Editing a minibinder against a DUF4440 protein

The target is a DUF4440 domain-containing protein from Actinomycetes. Its binding site spans strands, loops and part of a helix, mixing prolines and other nonpolar side chains with polar and acidic ones.

Target sequence: MNSQETVDSRIVDPARLPFAYADALNAGDADAVLALFHQDATMRTFTGEVLTDREALRAETVNSIAAQVRLTNKPRFTQIGGDTALIIVDWNLEATSPDGTRISPTGTTTAVARQSADGSWRFAVLNCQGTAGSPGWRTTELPAGER

Starting minibinder, 77 residues: PSLREMEEEPRRQKAPTKERLRDFEARVEERLRNSGGMSEEEARRYKEEARAEAQNRKDLIKIDKAMIEAVKEAQRQ

Modelled complex:
């Protein structure tokens, strides 16, 4: 009869995950946001806090929605290796600070997605700070005389 | 856990943003003195990027504060 009667919202292209995340967050749909994560996923937030359980992830999502934070992602690249994908996007947040000022910070997300047996992809690791917070990215840790 | 963790944000920040920017600029000047190869334009661009990064960190802290205030407002209702 109808072969397409059920709408399938599963993500089958891991490059779509950051955009589905932004769409769900911007729509205020915390359940849709959480559905994009594996149950054991971890997240490093936009401000650098690491969340390691689903209750913390939901709370962060709900708080972001309550603060009316809007997220835009721009693709940089996605690299798939088997059932694992590395995803990099550049993000912009738009928000109103407590003093009424509009602010628009930016950053880079690095993420790992994992494919399930049904072919769908979800975040396993979402790092909204990319490599931010590391001491000097050009600083070598090797002693100067070793080469 | 989120609200308490947000209010304990100083653990995520080691120094005030202004101090970190000043410290970062001092390190840039020292690298310029030692490298001998960076042009004035390259140094200026590097300092501009450092200032933009520091401002970006300040704005992210304001987002954390907005989340805390939104939670407090919801609890009042």
């Amino acid at each position: 009869m109808n072969s397409q009667e059920t709408v399938d919202s599963r993500i089958v292209d891991p490059a779509r995950l950051p955009f589905a995340y932004a769409d769900a967050l911007n729509a205020g749909d915390a359940d849709a946001v959480l559905a994009l994560f594996h149950q054991d996923a971890t997240m490093r937030t936009f401000t650098g806090e690491v969340l390691t359980d689903r209750e913390a992830l939901r709370a962060e999502t709900v708080n972001s929605i309550a603060a009316q934070v809007r997220l835009t992602n721009k693709p940089r690249f996605t690299q798939i290796g088997g059932d694992t994908a590395l995803i990099i996007v550049d993000w912009n947040l738009e928000a109103t600070s407590p003093d009424g000022t509009r602010i628009s910070p930016t950053g880079t997300t690095t993420a790992v997605a994992r494919q399930s047996a049904d072919g769908s992809w979800r975040f396993a690791v979402l790092n909204c700070q990319g490599t931010a917070g590391s001491p000097g990215w050009r600083t070598t840790e090797l002693p100067a005389g070793e080469r | 856990p989120s609200l308490r963790e947000m209010e304990e944000e100083p653990r995520r920040q080691k120094a005030p943003t202004k101090e970190r920017l000043r410290d970062f600029e001092a390190r840039v000047e020292e690298r310029l003195r030692n490298s001998g190869g960076m042009s004035e334009e390259e140094a200026r661009r590097y300092k501009e990027e450092a200032r933009a990064e520091a401002q970006n960190r300040k704005d992210l802290i304001k987002i954390d504060k907005a989340m805390i205030e939104a939670v407090k407002e919801a609890q009042r209702q």

At the start, the binder's second helix lies across target residues including T47, P98, I103 and P105. The structures here are computed, so every binding effect is a prediction rather than a measurement. Each step makes one edit to the baseline, the best design so far.

1. Q: True or false: the K65D variant is predicted to outperform the starting design. A: True, and it becomes the baseline. Lysine and aspartate both rest against target P98, so that contact does not explain the gain. The binder shifts: its R20 hydrogen-bonds to the backbone of target T47 and its F24 meets target P135, while its L60 leaves target W91.

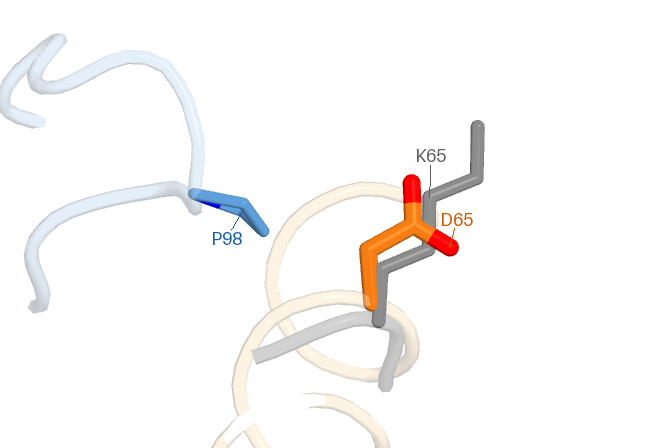
K65D beside target P98, with the old side chain gray, the new one orange and target residues blue. Only one of the repeated predictions is pictured each time, with dashes for its possible hydrogen bonds; only those that persist from model to model count as bonds in the text.

2. Q: Does P1Y make this a better or a worse binder? A: Neither; predicted binding stays comparable, and the baseline keeps P1. Neither proline nor tyrosine holds a steady target contact at this end of the chain. A shift brings binder M67 against target E60, without evident benefit.

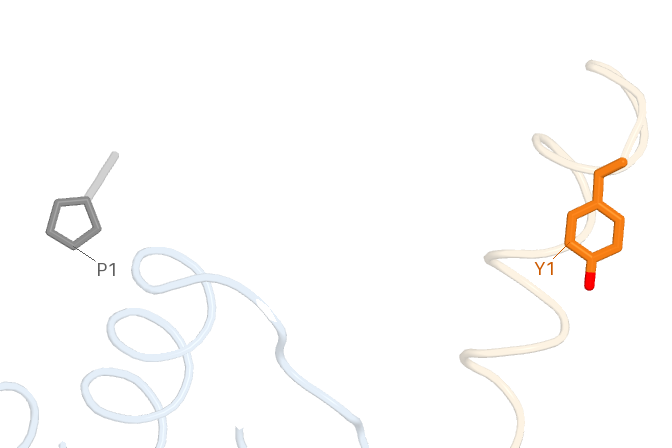
P1Y, with the old binder laid onto the new pose and no target residue near enough to draw.

3. Q: Would N56T tighten or loosen the modelled grip? A: Loosen it greatly, so N56 stays. The asparagine packs against target P105 and hydrogen-bonds to the backbone of target T106. With threonine, no reliable bound arrangement emerges, perhaps because the shorter, branched side chain cannot reproduce that bond.

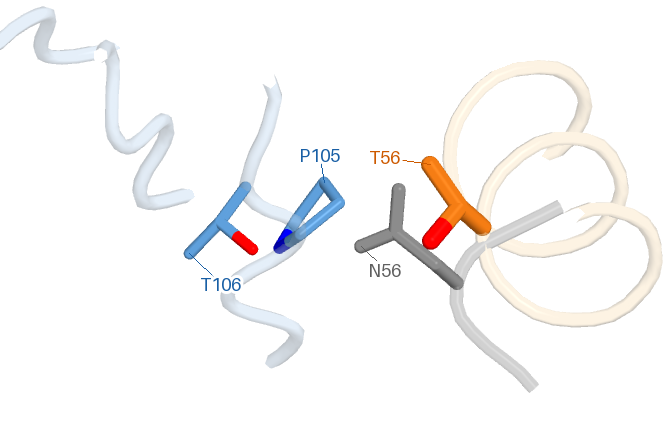
N56T beside target P105 and T106.

4. Q: Is the P10L variant expected to bind more tightly or more loosely than the baseline? A: More tightly, and the edit carries forward. Proline has no steady target contact, and leucine only grazes target N63. Removing proline may let the first helix settle differently: binder K14 and T17 gain hydrogen bonds to target T47, and K14 forms a salt bridge with target E49. Binder A70 loses target A67.

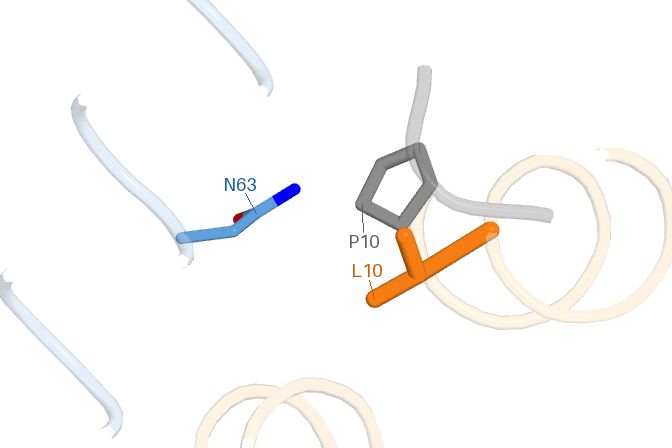
P10L beside target N63.

5. Q: Is predicted binding better with L60F? A: No, far worse, and L60 stays. This leucine sits mid-interface against target residues including T47 and P105. The phenylalanine variant cannot be placed with confidence, which suggests that this spot has too little room for a rigid aromatic ring.

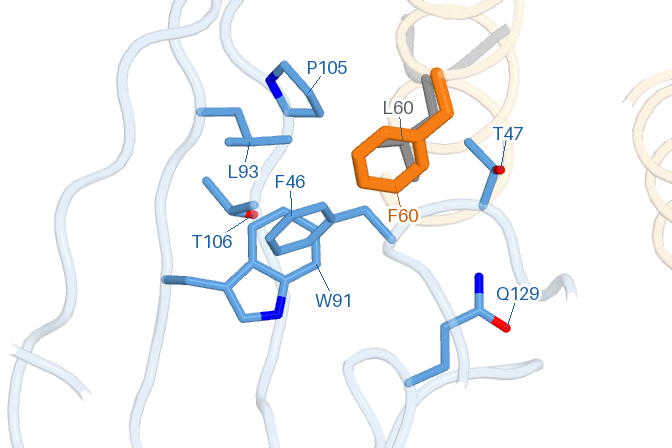
L60F among target F46, T47, W91, L93, P105, T106 and Q129.

6. Q: Tighter or looser binding after D64L? A: Much looser by prediction, so the edit is dropped. Binder D64 touches and hydrogen-bonds to target T47, though it lies near the like charge of target E49. Leucine leaves the binding geometry uncertain. Losing the polar group may cost more than relieving the repulsion gains.

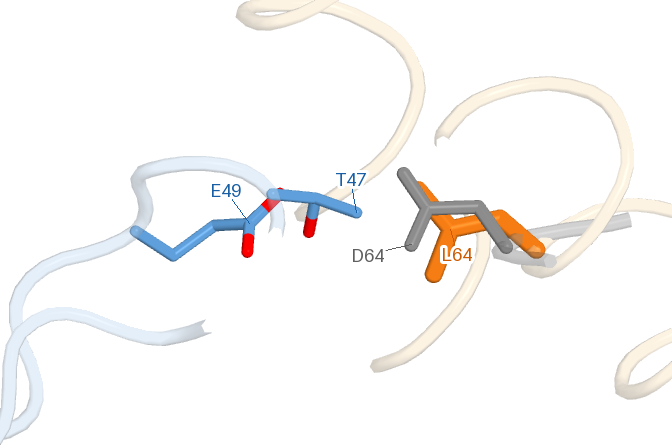
D64L laid onto the earlier design's pose, with target T47 and E49.

7. Q: True or false: D59I would beat the baseline in computed binding. A: False; it falls far short, and D59 remains. The aspartate lies against target I103 and P105. Isoleucine might seem a natural match for those nonpolar neighbours, yet it yields no convincing complex. The contacts do not explain why.

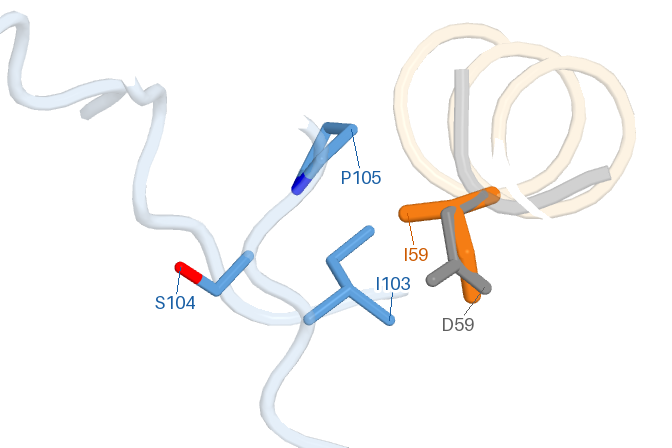
D59I laid onto the earlier design's pose, with target I103, S104 and P105.

8. Q: Does R57P turn this into a better or a worse binder? A: A far worse one, as modelled, so R57 stays. The arginine only brushes target A132 and G133, but the proline variant has no dependable placement. Proline lacks the backbone hydrogen a helix needs and probably disrupts this central stretch of the second helix.

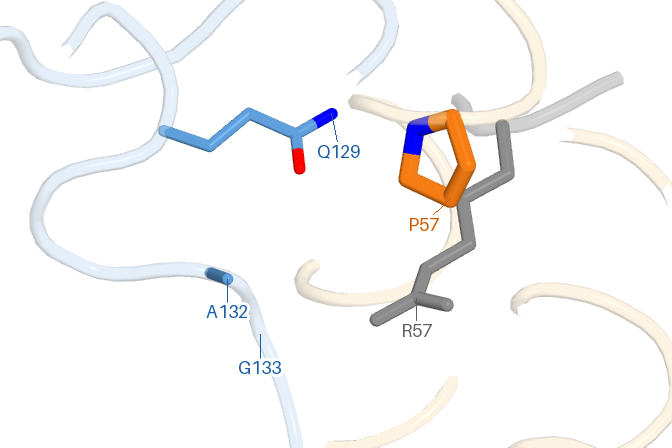
R57P laid onto the earlier design's pose, with target Q129, A132 and G133.

9. Q: Would D65M tighten or loosen the predicted grip? A: Loosen it sharply, so D65 is kept. Methionine still touches target P98, but the binder shifts. Its F24 and R31 reach target L142 and its Y46 reaches target P143, while its K14 loses target T47 and E49. Since aspartate beats both lysine and methionine, its charge or short length may matter indirectly.

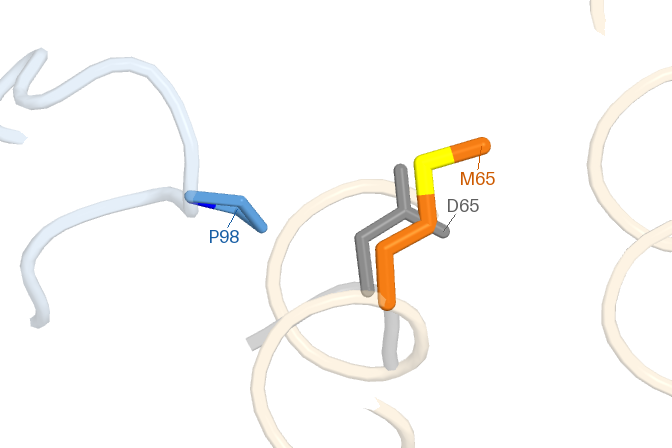
D65M beside target P98.

10. Q: Does the A66V variant bind more tightly or more loosely than the baseline? A: More loosely, the prediction says, and the binder keeps A66. Alanine skims target A67, T96 and P98, whereas valine presses against target A67 and S97. Binder I63 and A70 also gain packing, but binder K14 and T17 lose hydrogen bonds to target T47 and E49, respectively. The added bulk may come at the first helix's expense.

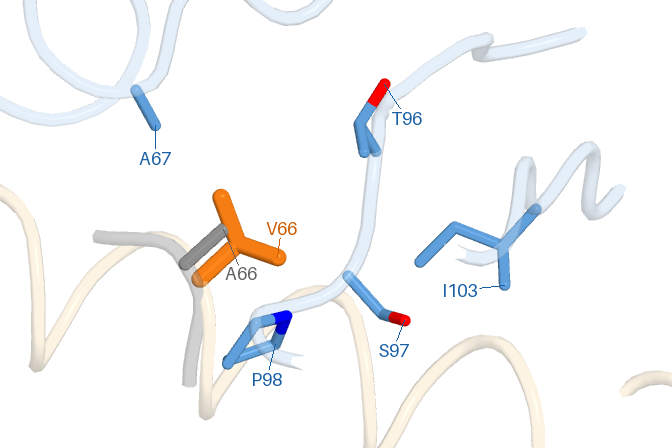
A66V among target A67, T96, S97, P98 and I103.

11. Q: Is the design expected to bind better with A70L? A: No, much worse, so A70 stays. The alanine sits against A66 in the target's helix. With leucine, the complex is no longer confidently modelled, plausibly because the helices approach too closely for a larger side chain.

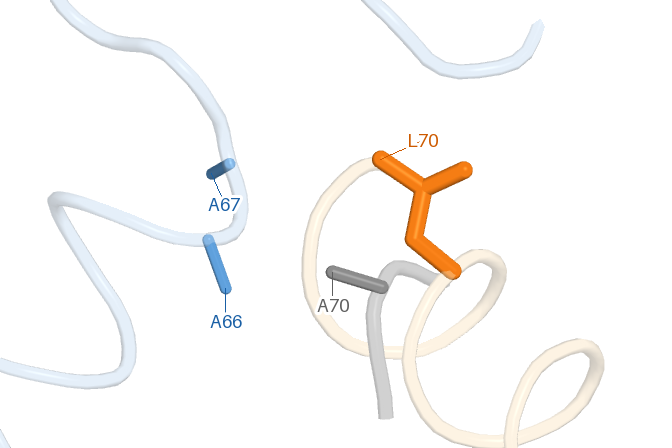
A70L laid onto the earlier design's pose, with target A66 and A67.

12. Q: Tighter or looser predicted binding after N56F? A: Far looser, and the baseline stands. Phenylalanine cannot replace asparagine's side-chain hydrogen bond to the backbone of target T106, and no trustworthy pose results. Extra nonpolar surface near target P105 appears to be a poor substitute.

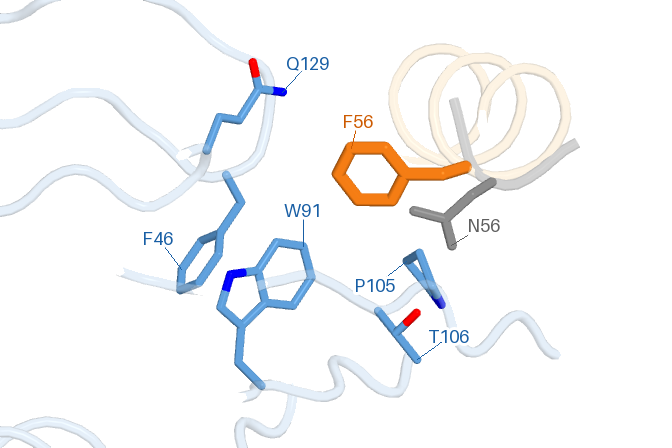
N56F laid onto the earlier design's pose, with target F46, W91, P105, T106 and Q129.

13. Q: True or false: the P16R variant is predicted to outperform the baseline. A: True, and it takes over. Proline has no steady partner, while arginine forms a salt bridge with target E49. As the pose shifts, binder K14 gives up target T47 and E49, binder L10 and I63 settle against target N63 and T47, respectively, and binder E9 nears the like-charged E49. Both the new charge pair and the removal of a helical proline may help.

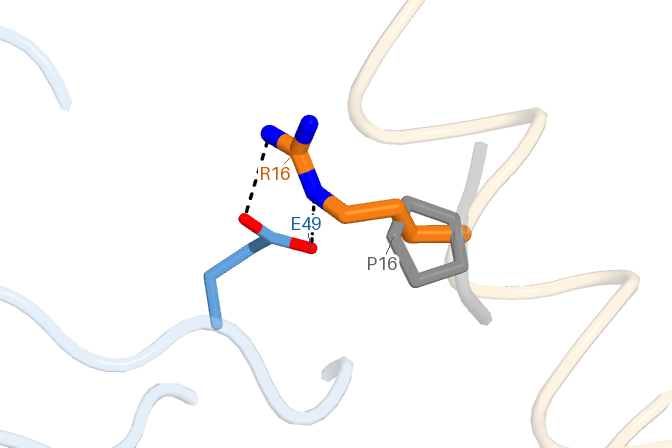
P16R beside target E49.

14. Q: Does R16K make for a better or a worse binder? A: A much worse one in the computed comparison, so R16 stays. Lysine keeps the charge but loses the salt bridge with target E49, and binder L10 slips off target N63. Arginine's longer reach and broad, hydrogen-bonding tip probably make the difference.

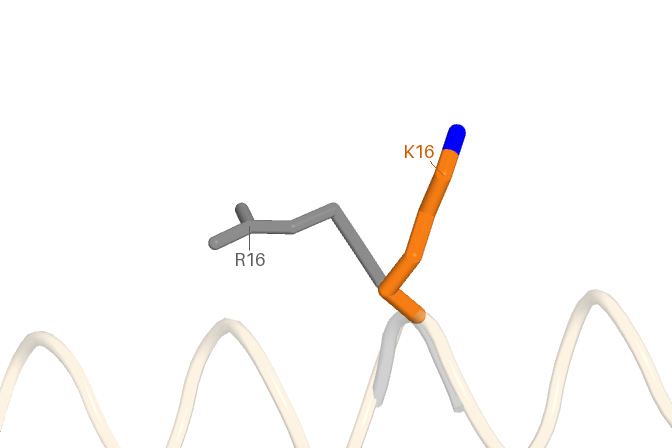
R16K, with the old binder laid onto the new pose and no target residue near enough to draw.

15. Q: Would E53D tighten or loosen the expected grip? A: Loosen it greatly, and E53 remains. Glutamate rests on target G133, while the aspartate variant finds no reliable fit. The charge is unchanged, so shorter reach or aspartate's weaker preference for helices may be responsible.

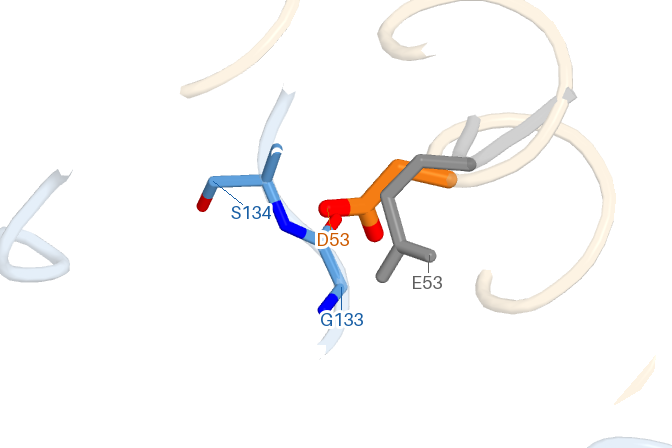
E53D laid onto the earlier design's pose, with target G133 and S134.

16. Q: Does the E69S variant bind more tightly or more loosely than the baseline? A: Neither; it is predicted to bind about as well, and E69 is retained. Both side chains touch target P98, suggesting that this contact needs neither glutamate's length nor its charge.

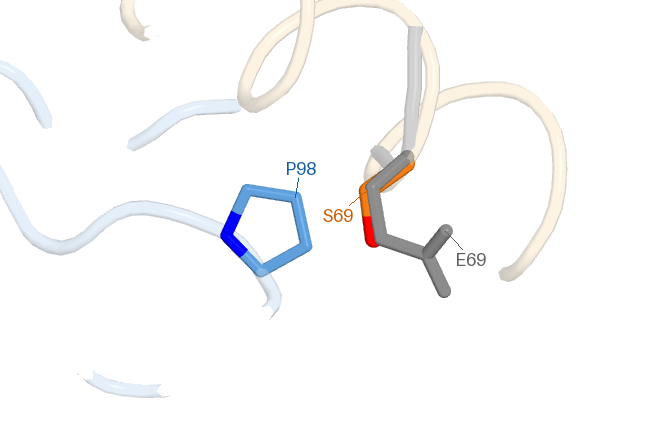
E69S beside target P98.

17. Q: Is modelled binding better with N56H? A: No, far worse, so N56 stays. Histidine can form hydrogen bonds, yet this variant cannot be positioned confidently either. Its ring probably fails to match the way asparagine's compact amide fits against target P105 and the T106 backbone.

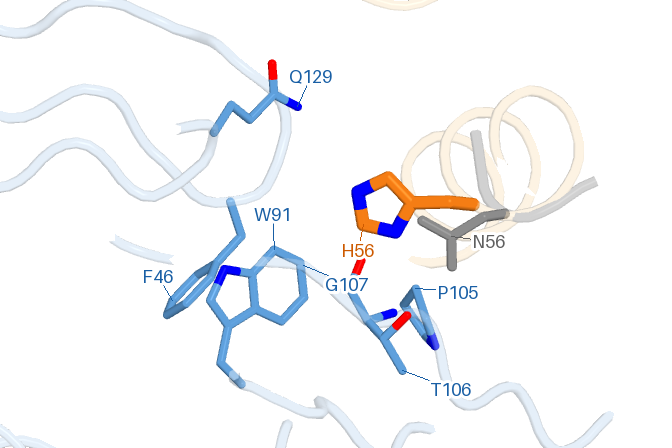
N56H laid onto the earlier design's pose, with target F46, W91, P105, T106, G107 and Q129.

18. Q: Tighter or looser binding after L10E? A: Much looser, as predicted, and L10 is kept. Glutamate trades leucine's packing against target N63 for a hydrogen bond to it, and a shift brings binder D64 against target T47. However, the new negative charge lies near target E60, and repulsion may outweigh those gains.

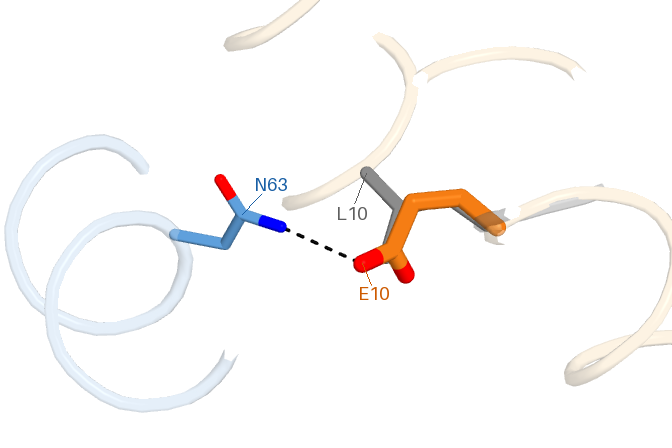
L10E beside target N63.

The best design combines K65D, P10L and P16R. It ranks far above the start in predicted binding, and its interface is confidently modelled.

Final sequence: PSLREMEEELRRQKARTKERLRDFEARVEERLRNSGGMSEEEARRYKEEARAEAQNRKDLIKIDDAMIEAVKEAQRQ

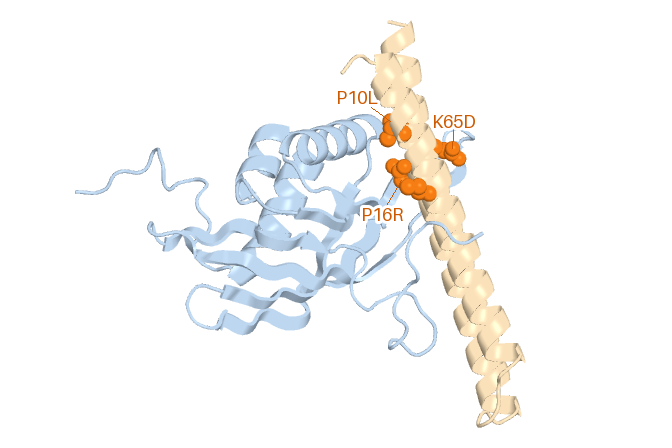
The final complex, with the target pale blue, the binder pale orange and the side chains changed by P10L, P16R and K65D as orange spheres.

So what does this target want? The predictions favor a closely fitted second helix, with nonpolar L60 and I63 against target T47 and P105, and a compact amide, N56, bonded to the backbone of target T106. Around that core, they prefer glutamate at binder position 53, aspartate at 59, 64 and 65, and alanine at 66 and 70, although contacts alone do not account for all the aspartates. On the first helix, they favor leucine at 10 against target N63 and arginine at 16 to pair with target E49, which binder R20 also engages. Binder positions 1 and 69 tolerate the edits tried.

The predictions disfavor extra bulk at binder positions 60, 66 and 70, proline at the helical positions tested, and an acid at 10 near target E60. They also warn against assuming that a matching charge is enough: at binder positions 16 and 53, the longer side chain is strongly preferred.